The target was a DUF4277 domain-containing protein from Geobacillus.

Target sequence: MNVQVKKVYRNDYLNIISALFKKLGLPQLIDHLVPVDPQCQTRVSDAVQAIIYNLFDGRQALVHVERWAQEIDLEKLVRPGLHPSWLNDDALARHLDRLYGADIHKVISTCLIHIYRKEGLS

Starting nanobody, numbered sequentially rather than by an antibody scheme: QVQLQESGGGLVQAGGSLRLSCKASGILVSDVVMTWYRQAPGKERELVALINMFGGTFTVDSVKGRFTISRDNVQNTVYLEMNNLKPEDTAVYYCNADDVEINRQYWGQGTQVTVSS

Predicted complex (target, then binder):
């Protein structure tokens, strides 16, 4: 397998995952279920997306998300105005704490039901 | 120029029904994620219902079974059908369009819904 072909496929893969995530309305749903102070620079959906896209980018085990975010088009994959430095370890840990501190079972169940609705996904 | 115009609000008795409309121009409602939000006096704006680009819908627990979001691609309009209205549904209702392709959101000016007991 040509390394160049594999790289192009992976970039298209991230763009497809990002587009699907957004077209399903998942950022809006997650941020509704786990709200943060309006003054926060990031939302829980920002952290969830960065972690998911980082995992699918095919990097080794857990890669430092902030450094990874500096190497990709973060604003395209997540949202305009999102700076990589805002996805530091402390910010991600706080958002993950918020996600686990919310009713995590309800959050996951709500997202899965929305994804499985026959009008939304085949 | 993208514009969203809400209509259909008004004063209604508890238990009554209203149908809100959000007519879009400058975008196609089928090409964006459409969301209804509401804001009661002294409260933060909150999500009420969403219809995604695949026609999938989400409605918050407090209005589930009473409110229904739908989309008419020919009229380029999104609706919020509100049944069994309660005084706690009193708020300004806003239509939002999220254009995923350019990562840009658009807001309507809002329509007032007042539910009297």
């Amino acid at each position: 397998m040509n390394v160049q072909v594999k790289k192009v496929y992976r970039n298209d893969y991230l763009n497809i995952i990002s587009a699907l995530f957004k077209k399903l309305g998942l950022p809006q749903l997650i941020d509704h279920l786990v709200p943060v102070d309006p003054q926060c620079q990031t939302r829980v959906s920002d952290a969830v997306q960065a972690i998911i896209y980082n995992l699918f980018d095919g990097r080794q085990a857990l890669v430092h998300v902030e450094r990874w975010a500096q190497e990709i088009d973060l604003e395209k994959l997540v949202r305009p105005g999102l700076h990589p430095s805002w996805l530091n370890d402390d910010a991600l840990a706080r958002h993950l704490d918020r996600l686990y501190g919310a009713d995590i079972h309800k959050v996951i169940s709500t997202c899965l039901i929305h994804i499985y609705r026959k009008e939304g996904l085949s | 120029q993208v514009q969203l115009q809400e209509s259909g609000g008004g004063l209604v008795q508890a238990g009554g029904s209203l149908r809100l409309s959000c007519k879009a121009s400058g975008i196609l409602v089928s090409d964006v994620v459409m969301t209804w939000y509401r804001q009661a006096p002294g409260k933060e704006r909150e999500l009420v219902a969403l219809i995604n680009m695949f026609g999938g819908t989400f409605t918050v627990d407090s209005v589930k079974g009473r409110f229904t979001i739908s989309r008419d691609n020919v009229q380029n309009t999104v609706y919020l059908e509100m049944n069994n209205l309660k005084p706690e549904d009193t708020a300004v209702y806003y239509c939002n369009a999220d254009d995923v392709e350019i990562n840009r959101q658009y807001w309507g000016q809002g329509t007032q819904v007042t539910v009297s007991s």

All structures and binding effects described here were computed, and none was measured.

## Trial 1: Positions 54 and 101

For Phe54→Val/Glu101→Met, predicted binding was far weaker than for the parent, the best design so far. In CDR2, Phe54 had rested against target Leu20, Lys23 and Leu24, while CDR3's Glu101 formed a salt bridge with that same lysine. The variant had no reliable binding pose, perhaps because it gave up both a broad hydrophobic surface and a charge partner.

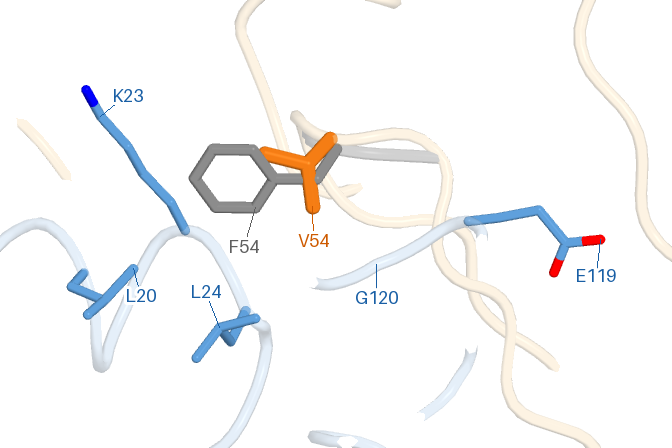
Phe54→Val overlaid on the parent's pose near target Leu20, Lys23 and Leu24, with the old side chain gray, the new orange and target residues blue. Dashes in these pictures mark polar contacts in a single prediction; the text follows the consensus of the predictions, so the two can differ.

## Trial 2: Positions 33 and 103

With Val33→Ile/Asn103→Leu, the model suggested much worse binding and could not place the nanobody reliably. CDR1's Val33 had sat against target Lys23 and Gly25. CDR3's Asn103 had hydrogen-bonded to target Lys22 and the backbone of Glu75 and Lys76, which leucine's side chain cannot do. Either mutation could have been responsible.

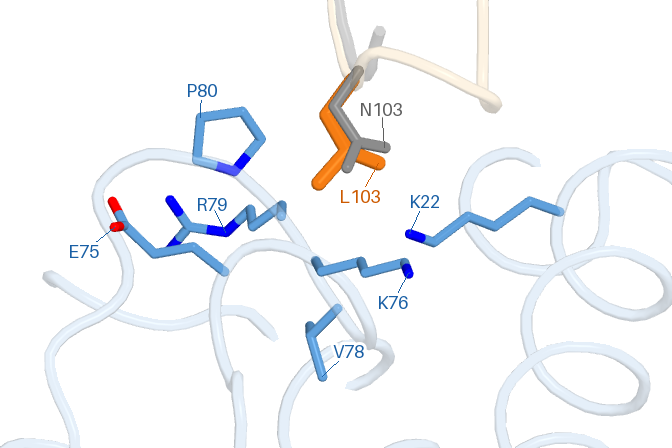
Asn103→Leu overlaid on the parent's pose near target Lys22, Glu75 and Lys76.

## Trial 3: Positions 100 and 101

Owing to Val100→Leu/Glu101→Ile, the modelled complex weakened sharply and lost its defined pose. Val100 had leaned on target Lys22 and Lys23, where leucine may have been too bulky. Isoleucine, like methionine earlier, could not replace Glu101's salt bridge.

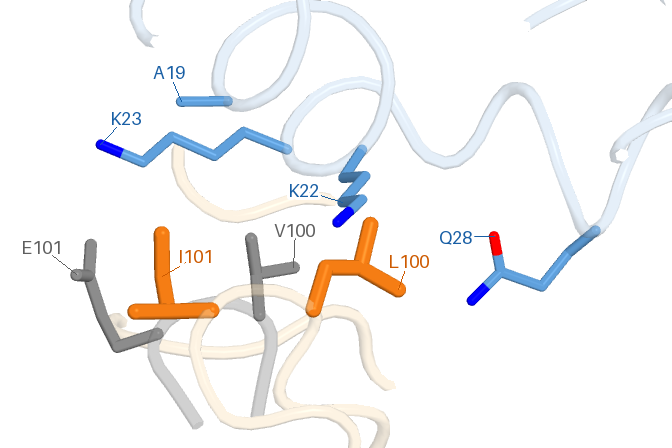
Val100→Leu/Glu101→Ile overlaid on the parent's pose near target Lys22 and Lys23.

## Trial 4: Positions 33 and 50

In silico, Val33→Met/Leu50→Ile lowered affinity greatly, leaving no dependable pose. Both replacements were hydrophobic, so shape was the likelier problem: methionine needs more room beside target Gly25, and isoleucine branches differently from the Leu50 that had touched target Gln28.

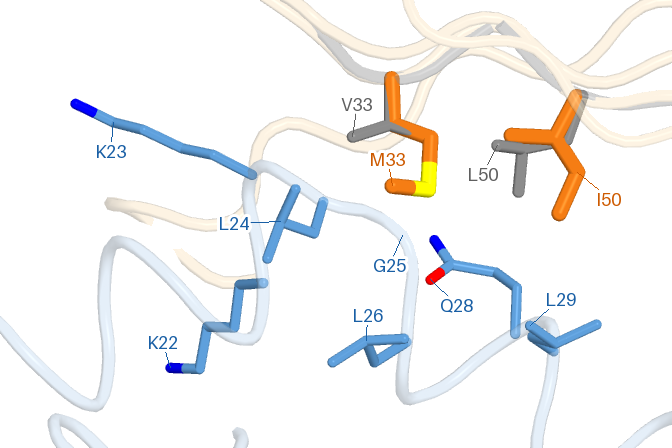
Val33→Met/Leu50→Ile overlaid on the parent's pose near target Gly25 and Gln28.

## Trial 5: Positions 53 and 56

Once Met53→Leu/Gly56→Asp was in place, the nanobody was predicted to bind more tightly, and this variant became the parent. Leu53 kept methionine's packing and backbone hydrogen bond with target Lys23. Where Gly56 had only grazed target His114 and Glu119, aspartate settled against His114, and the binder's Val100 also reached target Ala19. The added contact may have helped, though neither mutation was tested alone.

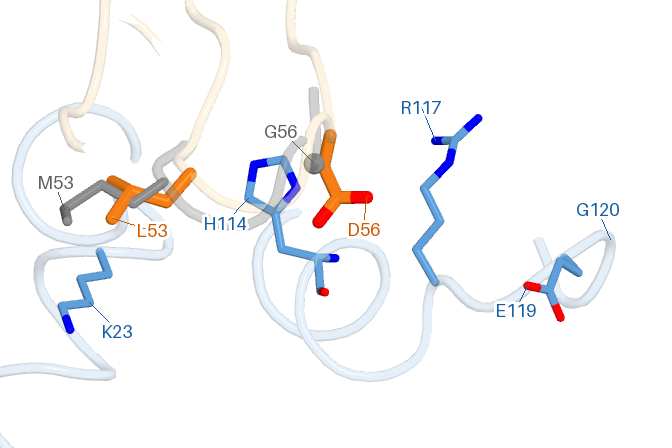
Met53→Leu/Gly56→Asp with target Lys23, His114 and Glu119.

## Trial 6: Positions 52 and 54

The prediction for Asn52→Glu/Phe54→Leu was far weaker binding, with no trustworthy pose. Asn52 had nestled against target Leu24 and hydrogen-bonded to its backbone. Glutamate is longer and charged, and lacks asparagine's hydrogen-bond donor, while leucine removed the neighboring aromatic ring.

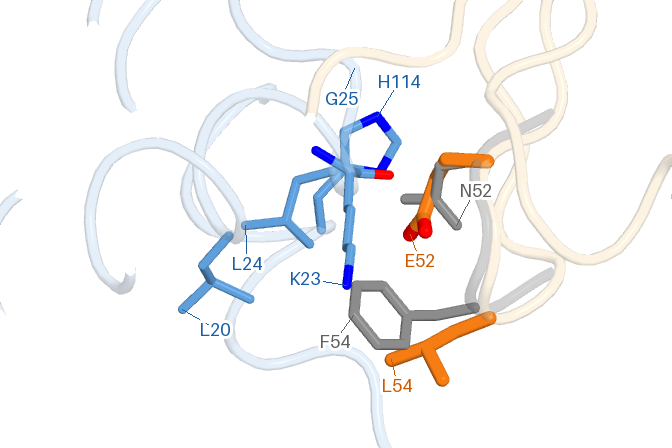
Asn52→Glu/Phe54→Leu overlaid on the parent's pose near target Leu20, Lys23 and Leu24.

## Trial 7: Positions 98 and 103

With Asp98→Asn/Asn103→Trp, the nanobody was expected to bind about as well as the parent, which was kept. Asn98 lost aspartate's hydrogen bond to target Gln28. Trp103 gave up hydrogen bonds too, but spread across target Lys22, Pro27, Arg79 and Pro80. That broad packing may have offset the losses, which included the binder's Val33 parting from target Lys23 and its Val100 from Ala19.

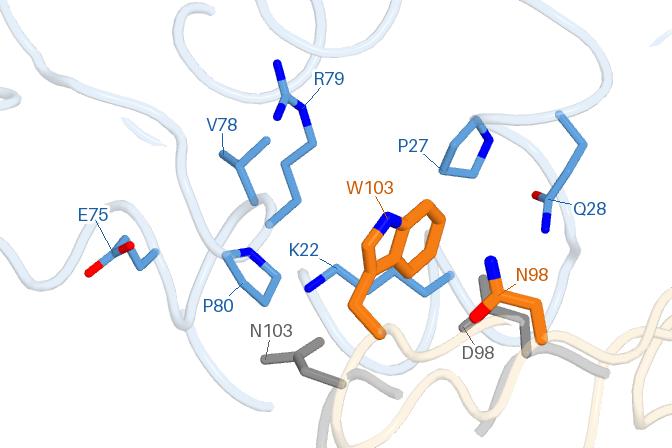
Asp98→Asn/Asn103→Trp with target Lys22, Pro27, Gln28, Arg79 and Pro80.

## Trial 8: Positions 98 and 103

Asp98→Asn/Asn103→Tyr weakened the modelled complex. Tyr103 preserved the hydrogen bonds to target Lys22 and the Lys76 backbone, but Asn98 again only brushed target Gln28, and the binder's Val100 lost Ala19 and Lys23. Since both variants carried Asn98, tryptophan appeared to suit position 103 better than tyrosine in that setting.

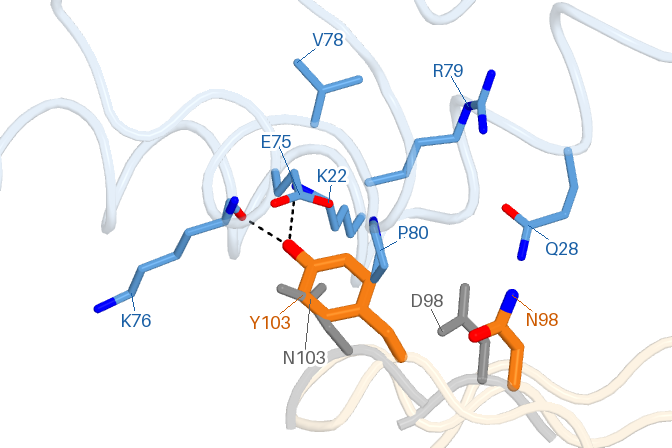
Asp98→Asn/Asn103→Tyr with target Lys22, Gln28, Lys76 and Pro80.

## Trial 9: Positions 50 and 56

Leu50→Trp/Asp56→Thr cut computed affinity steeply, and the pose became uncertain. Tryptophan may have crowded target Gln28, where leucine had fitted, while the branched threonine could have disturbed the contact with target His114.

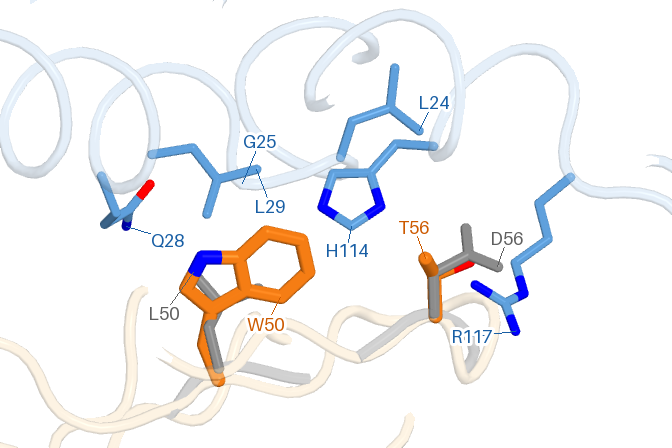
Leu50→Trp/Asp56→Thr overlaid on the parent's pose near target Gln28 and His114.

## Trial 10: Positions 50 and 52

Carrying Leu50→Gly/Asn52→Gly, the nanobody was predicted to bind far more loosely, with no settled pose. The glycines removed side chains that had met target Gln28 and Leu24, and probably made CDR2 more flexible as well.

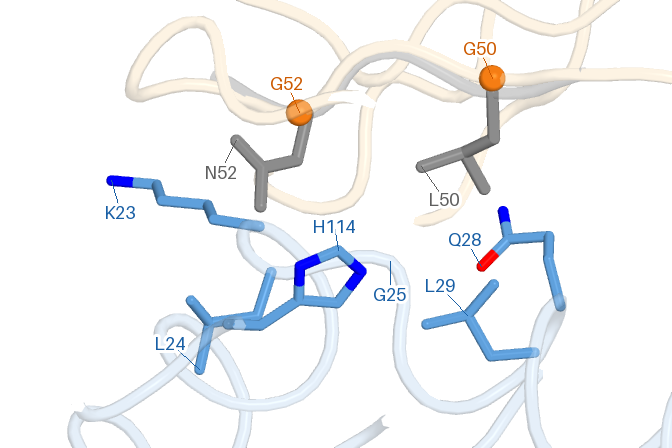
Leu50→Gly/Asn52→Gly overlaid on the parent's pose near target Leu24 and Gln28.

## Trial 11: Positions 33 and 57

For Val33→Ile/Thr57→Tyr, predicted binding fell far below the parent's, and no reliable pose emerged. Thr57 had only skimmed target His114, so it had little contact to lose. Ile33's second appearance in a much weaker variant suggested limited room beside target Lys23 and Gly25, though the bulky tyrosine could also have interfered.

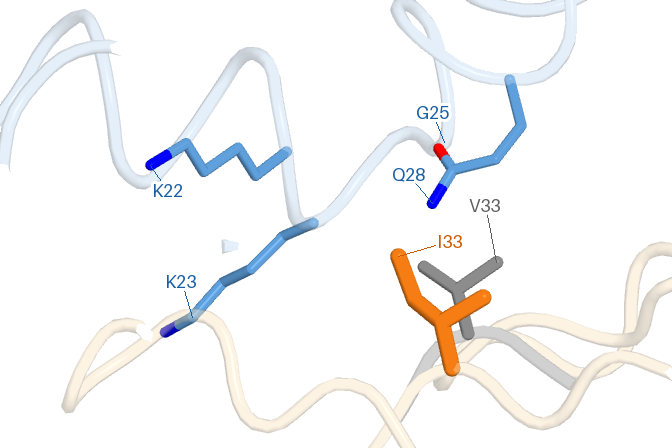
Val33→Ile with target Lys22, Lys23, Gly25 and Gln28.

## Trial 12: Positions 54 and 56

With Phe54→Trp/Asp56→Ser, the model pointed to much worse binding and an unresolved pose. Tryptophan kept the aromatic character but may have been too large to lie against target Leu20, Lys23 and Leu24. Serine simultaneously changed the contact with target His114, so the cause remained open.

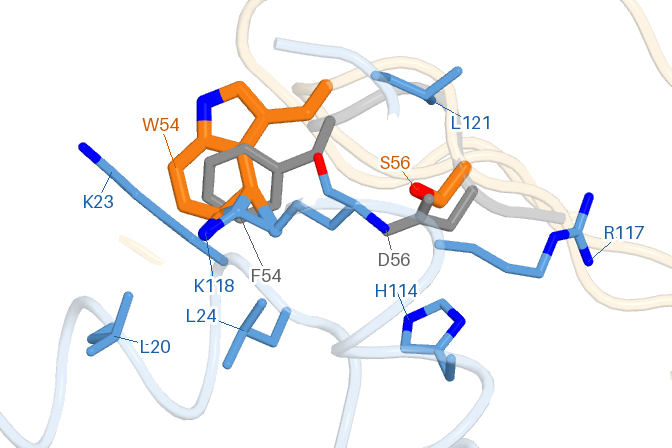
Phe54→Trp/Asp56→Ser with target Leu20, Lys23, Leu24 and His114.

## Trial 13: Positions 54 and 103

Phe54→Leu/Asn103→Arg left the modelled complex weaker. Leu54 still touched target Leu24 but fell short of Leu20 and Lys23, illustrating the extra reach of phenylalanine's ring. Arg103 lay against target Lys76 and Pro80 without asparagine's hydrogen bonds, bringing positive charge to an already basic patch. The binder's Val100 also lost target Ala19.

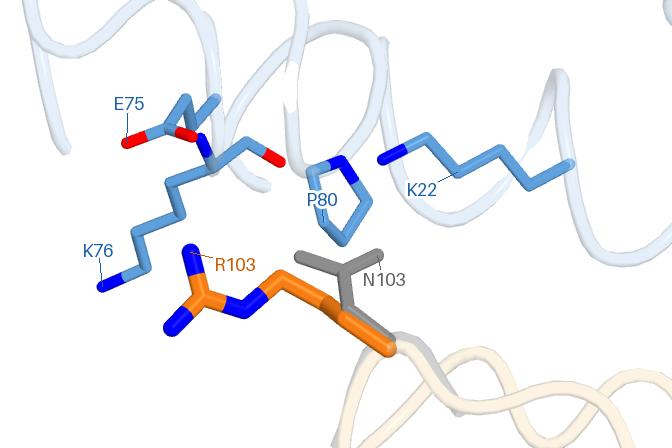
Asn103→Arg with target Lys22, Glu75, Lys76 and Pro80.

## Trial 14: Positions 53 and 54

In silico, Leu53→Trp/Phe54→Met lowered affinity. Trp53 kept the contacts with target Lys23 and added Leu20, but Met54 retained only a glancing touch on Leu24, and the binder's Asp56 left target His114. Extra bulk next door apparently did not make up for the missing phenylalanine.

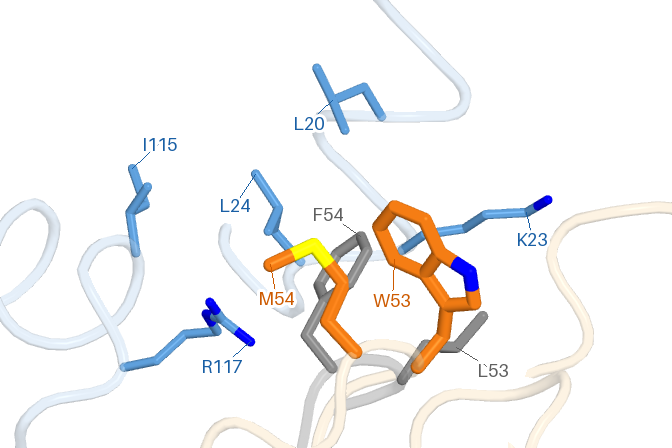
Leu53→Trp/Phe54→Met with target Leu20, Lys23 and Leu24.

## Trial 15: Positions 56 and 101

Once Asp56→Glu/Glu101→Tyr was introduced, the nanobody was expected to bind much more loosely and could not be placed with confidence. Glu56 lengthened the side chain at target His114, and Tyr101 removed the charge paired with target Lys23. Every replacement of Glu101 so far had accompanied a large drop, implicating the salt bridge without isolating it.

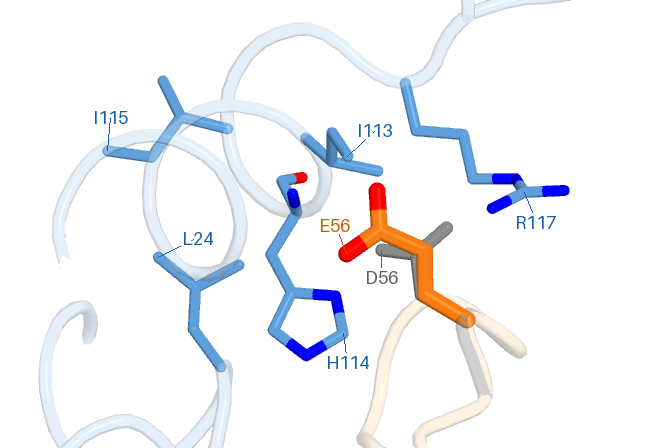
Asp56→Glu overlaid on the parent's pose near target His114 and Arg117.

## Trial 16: Positions 33 and 54

The prediction for Val33→Glu/Phe54→Asp was far weaker binding, without a credible pose. Acids near target Lys23 might look attractive, but these replaced hydrophobic packing. Burying a carboxylate against target Leu20 and Leu24 would probably be costly.

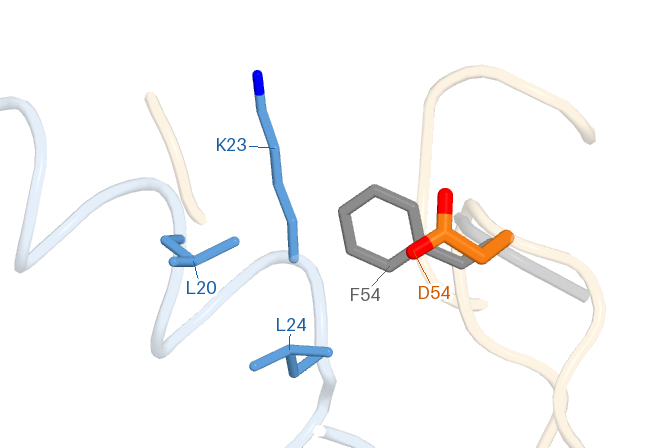
Phe54→Asp overlaid on the parent's pose near target Leu20, Lys23 and Leu24.

## Trial 17: Positions 32 and 103

With Val32→Ala/Asn103→Gln, the model suggested better binding, and this variant became the parent. Position 32 had no stable target contact before or after. The longer Gln103 dropped the hydrogen bond to target Lys22, but bonded to the backbone of Glu75 as well as Lys76, and rested against Lys76 and Pro80. That fit may explain the gain, despite the binder's Val100 losing target Ala19, though Ala32 could have acted indirectly.

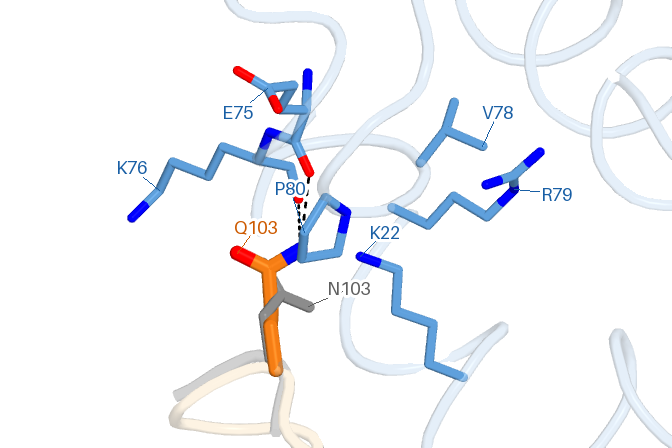
Asn103→Gln with target Lys22, Glu75, Lys76 and Pro80.

## Trial 18: Positions 28 and 56

Owing to Leu28→Ala/Asp56→Ser, the modelled complex strengthened, and both mutations were carried forward. The binder's position 28 made no lasting target contact either way. Asp56 had by now been resting on target Lys118, whereas serine tucked against His114 and hydrogen-bonded to the backbone of His114 and Arg117. Those bonds plausibly helped, although Ala28 may have contributed. The result also made Trp54 the likelier culprit in trial 12.

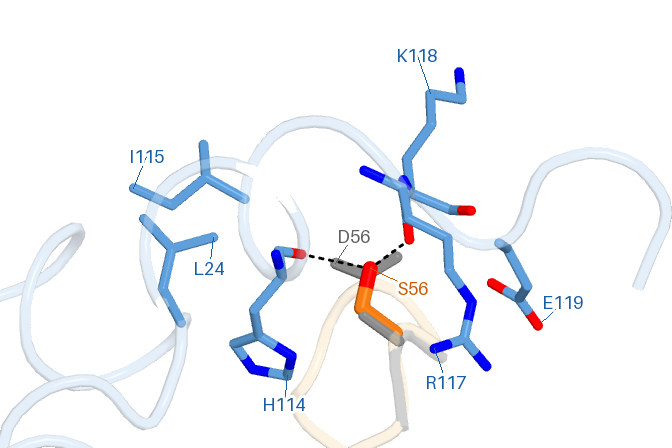
Asp56→Ser with target His114, Arg117 and Lys118.

## Trial 19: Positions 33 and 55

Val33→Thr/Gly55→Ala greatly lowered computed affinity and left no dependable pose. Threonine matches valine's shape but would put a hydroxyl into the packing against target Lys23 and Gly25. Gly55 had scarcely met target Glu119, so any harm from alanine may have come from restricting the CDR2 turn.

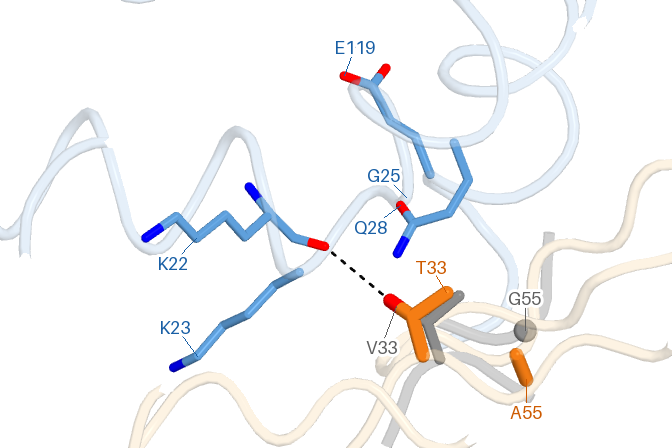
Val33→Thr/Gly55→Ala overlaid on the parent's pose near target Lys23, Gly25 and Glu119.

## What the target wants

The best design came from trial 18 and carried Leu28→Ala/Val32→Ala/Met53→Leu/Gly56→Ser/Asn103→Gln. It was predicted to bind far better than the starting nanobody, with a confidently modelled interface.

Final sequence: QVQLQESGGGLVQAGGSLRLSCKASGIAVSDAVMTWYRQAPGKERELVALINLFGSTFTVDSVKGRFTISRDNVQNTVYLEMNNLKPEDTAVYYCNADDVEIQRQYWGQGTQVTVSS

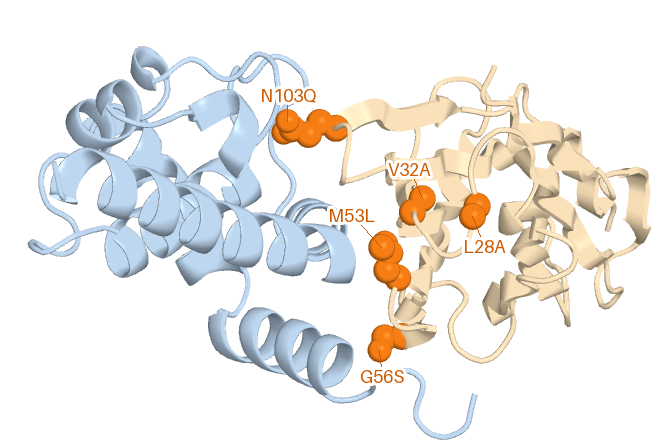
The final complex, with the target pale blue, the binder pale orange and side chains that differ from the start as orange spheres.

The predictions favored a closely fitted core around target Lys23 and Leu24. On the binder, that meant compact, hydrophobic Val33, aromatic Phe54, hydrogen-bonding Asn52, and Leu53 with its backbone bond, while Val100 and negatively charged Glu101 also met Lys23. Binder Leu50 and Asp98 supplied packing and a hydrogen bond at target Gln28.

The gains came with neutral polar side chains reaching the target's backbone at the edges: small Ser56 at target His114 and Arg117, assisted by Thr57, and longer Gln103 at target Glu75 and Lys76. Binder Leu47, Phe58 and Val60 covered target His32, and binder Asp61 paired with target Lys106, but these were never varied.

Because mutations always came in pairs, individual preferences remained inferences. Still, the predictions argued against resizing the binder's Val33, Leu50, Asn52 or Phe54, putting polar groups into its hydrophobic contacts, or removing Glu101's charge.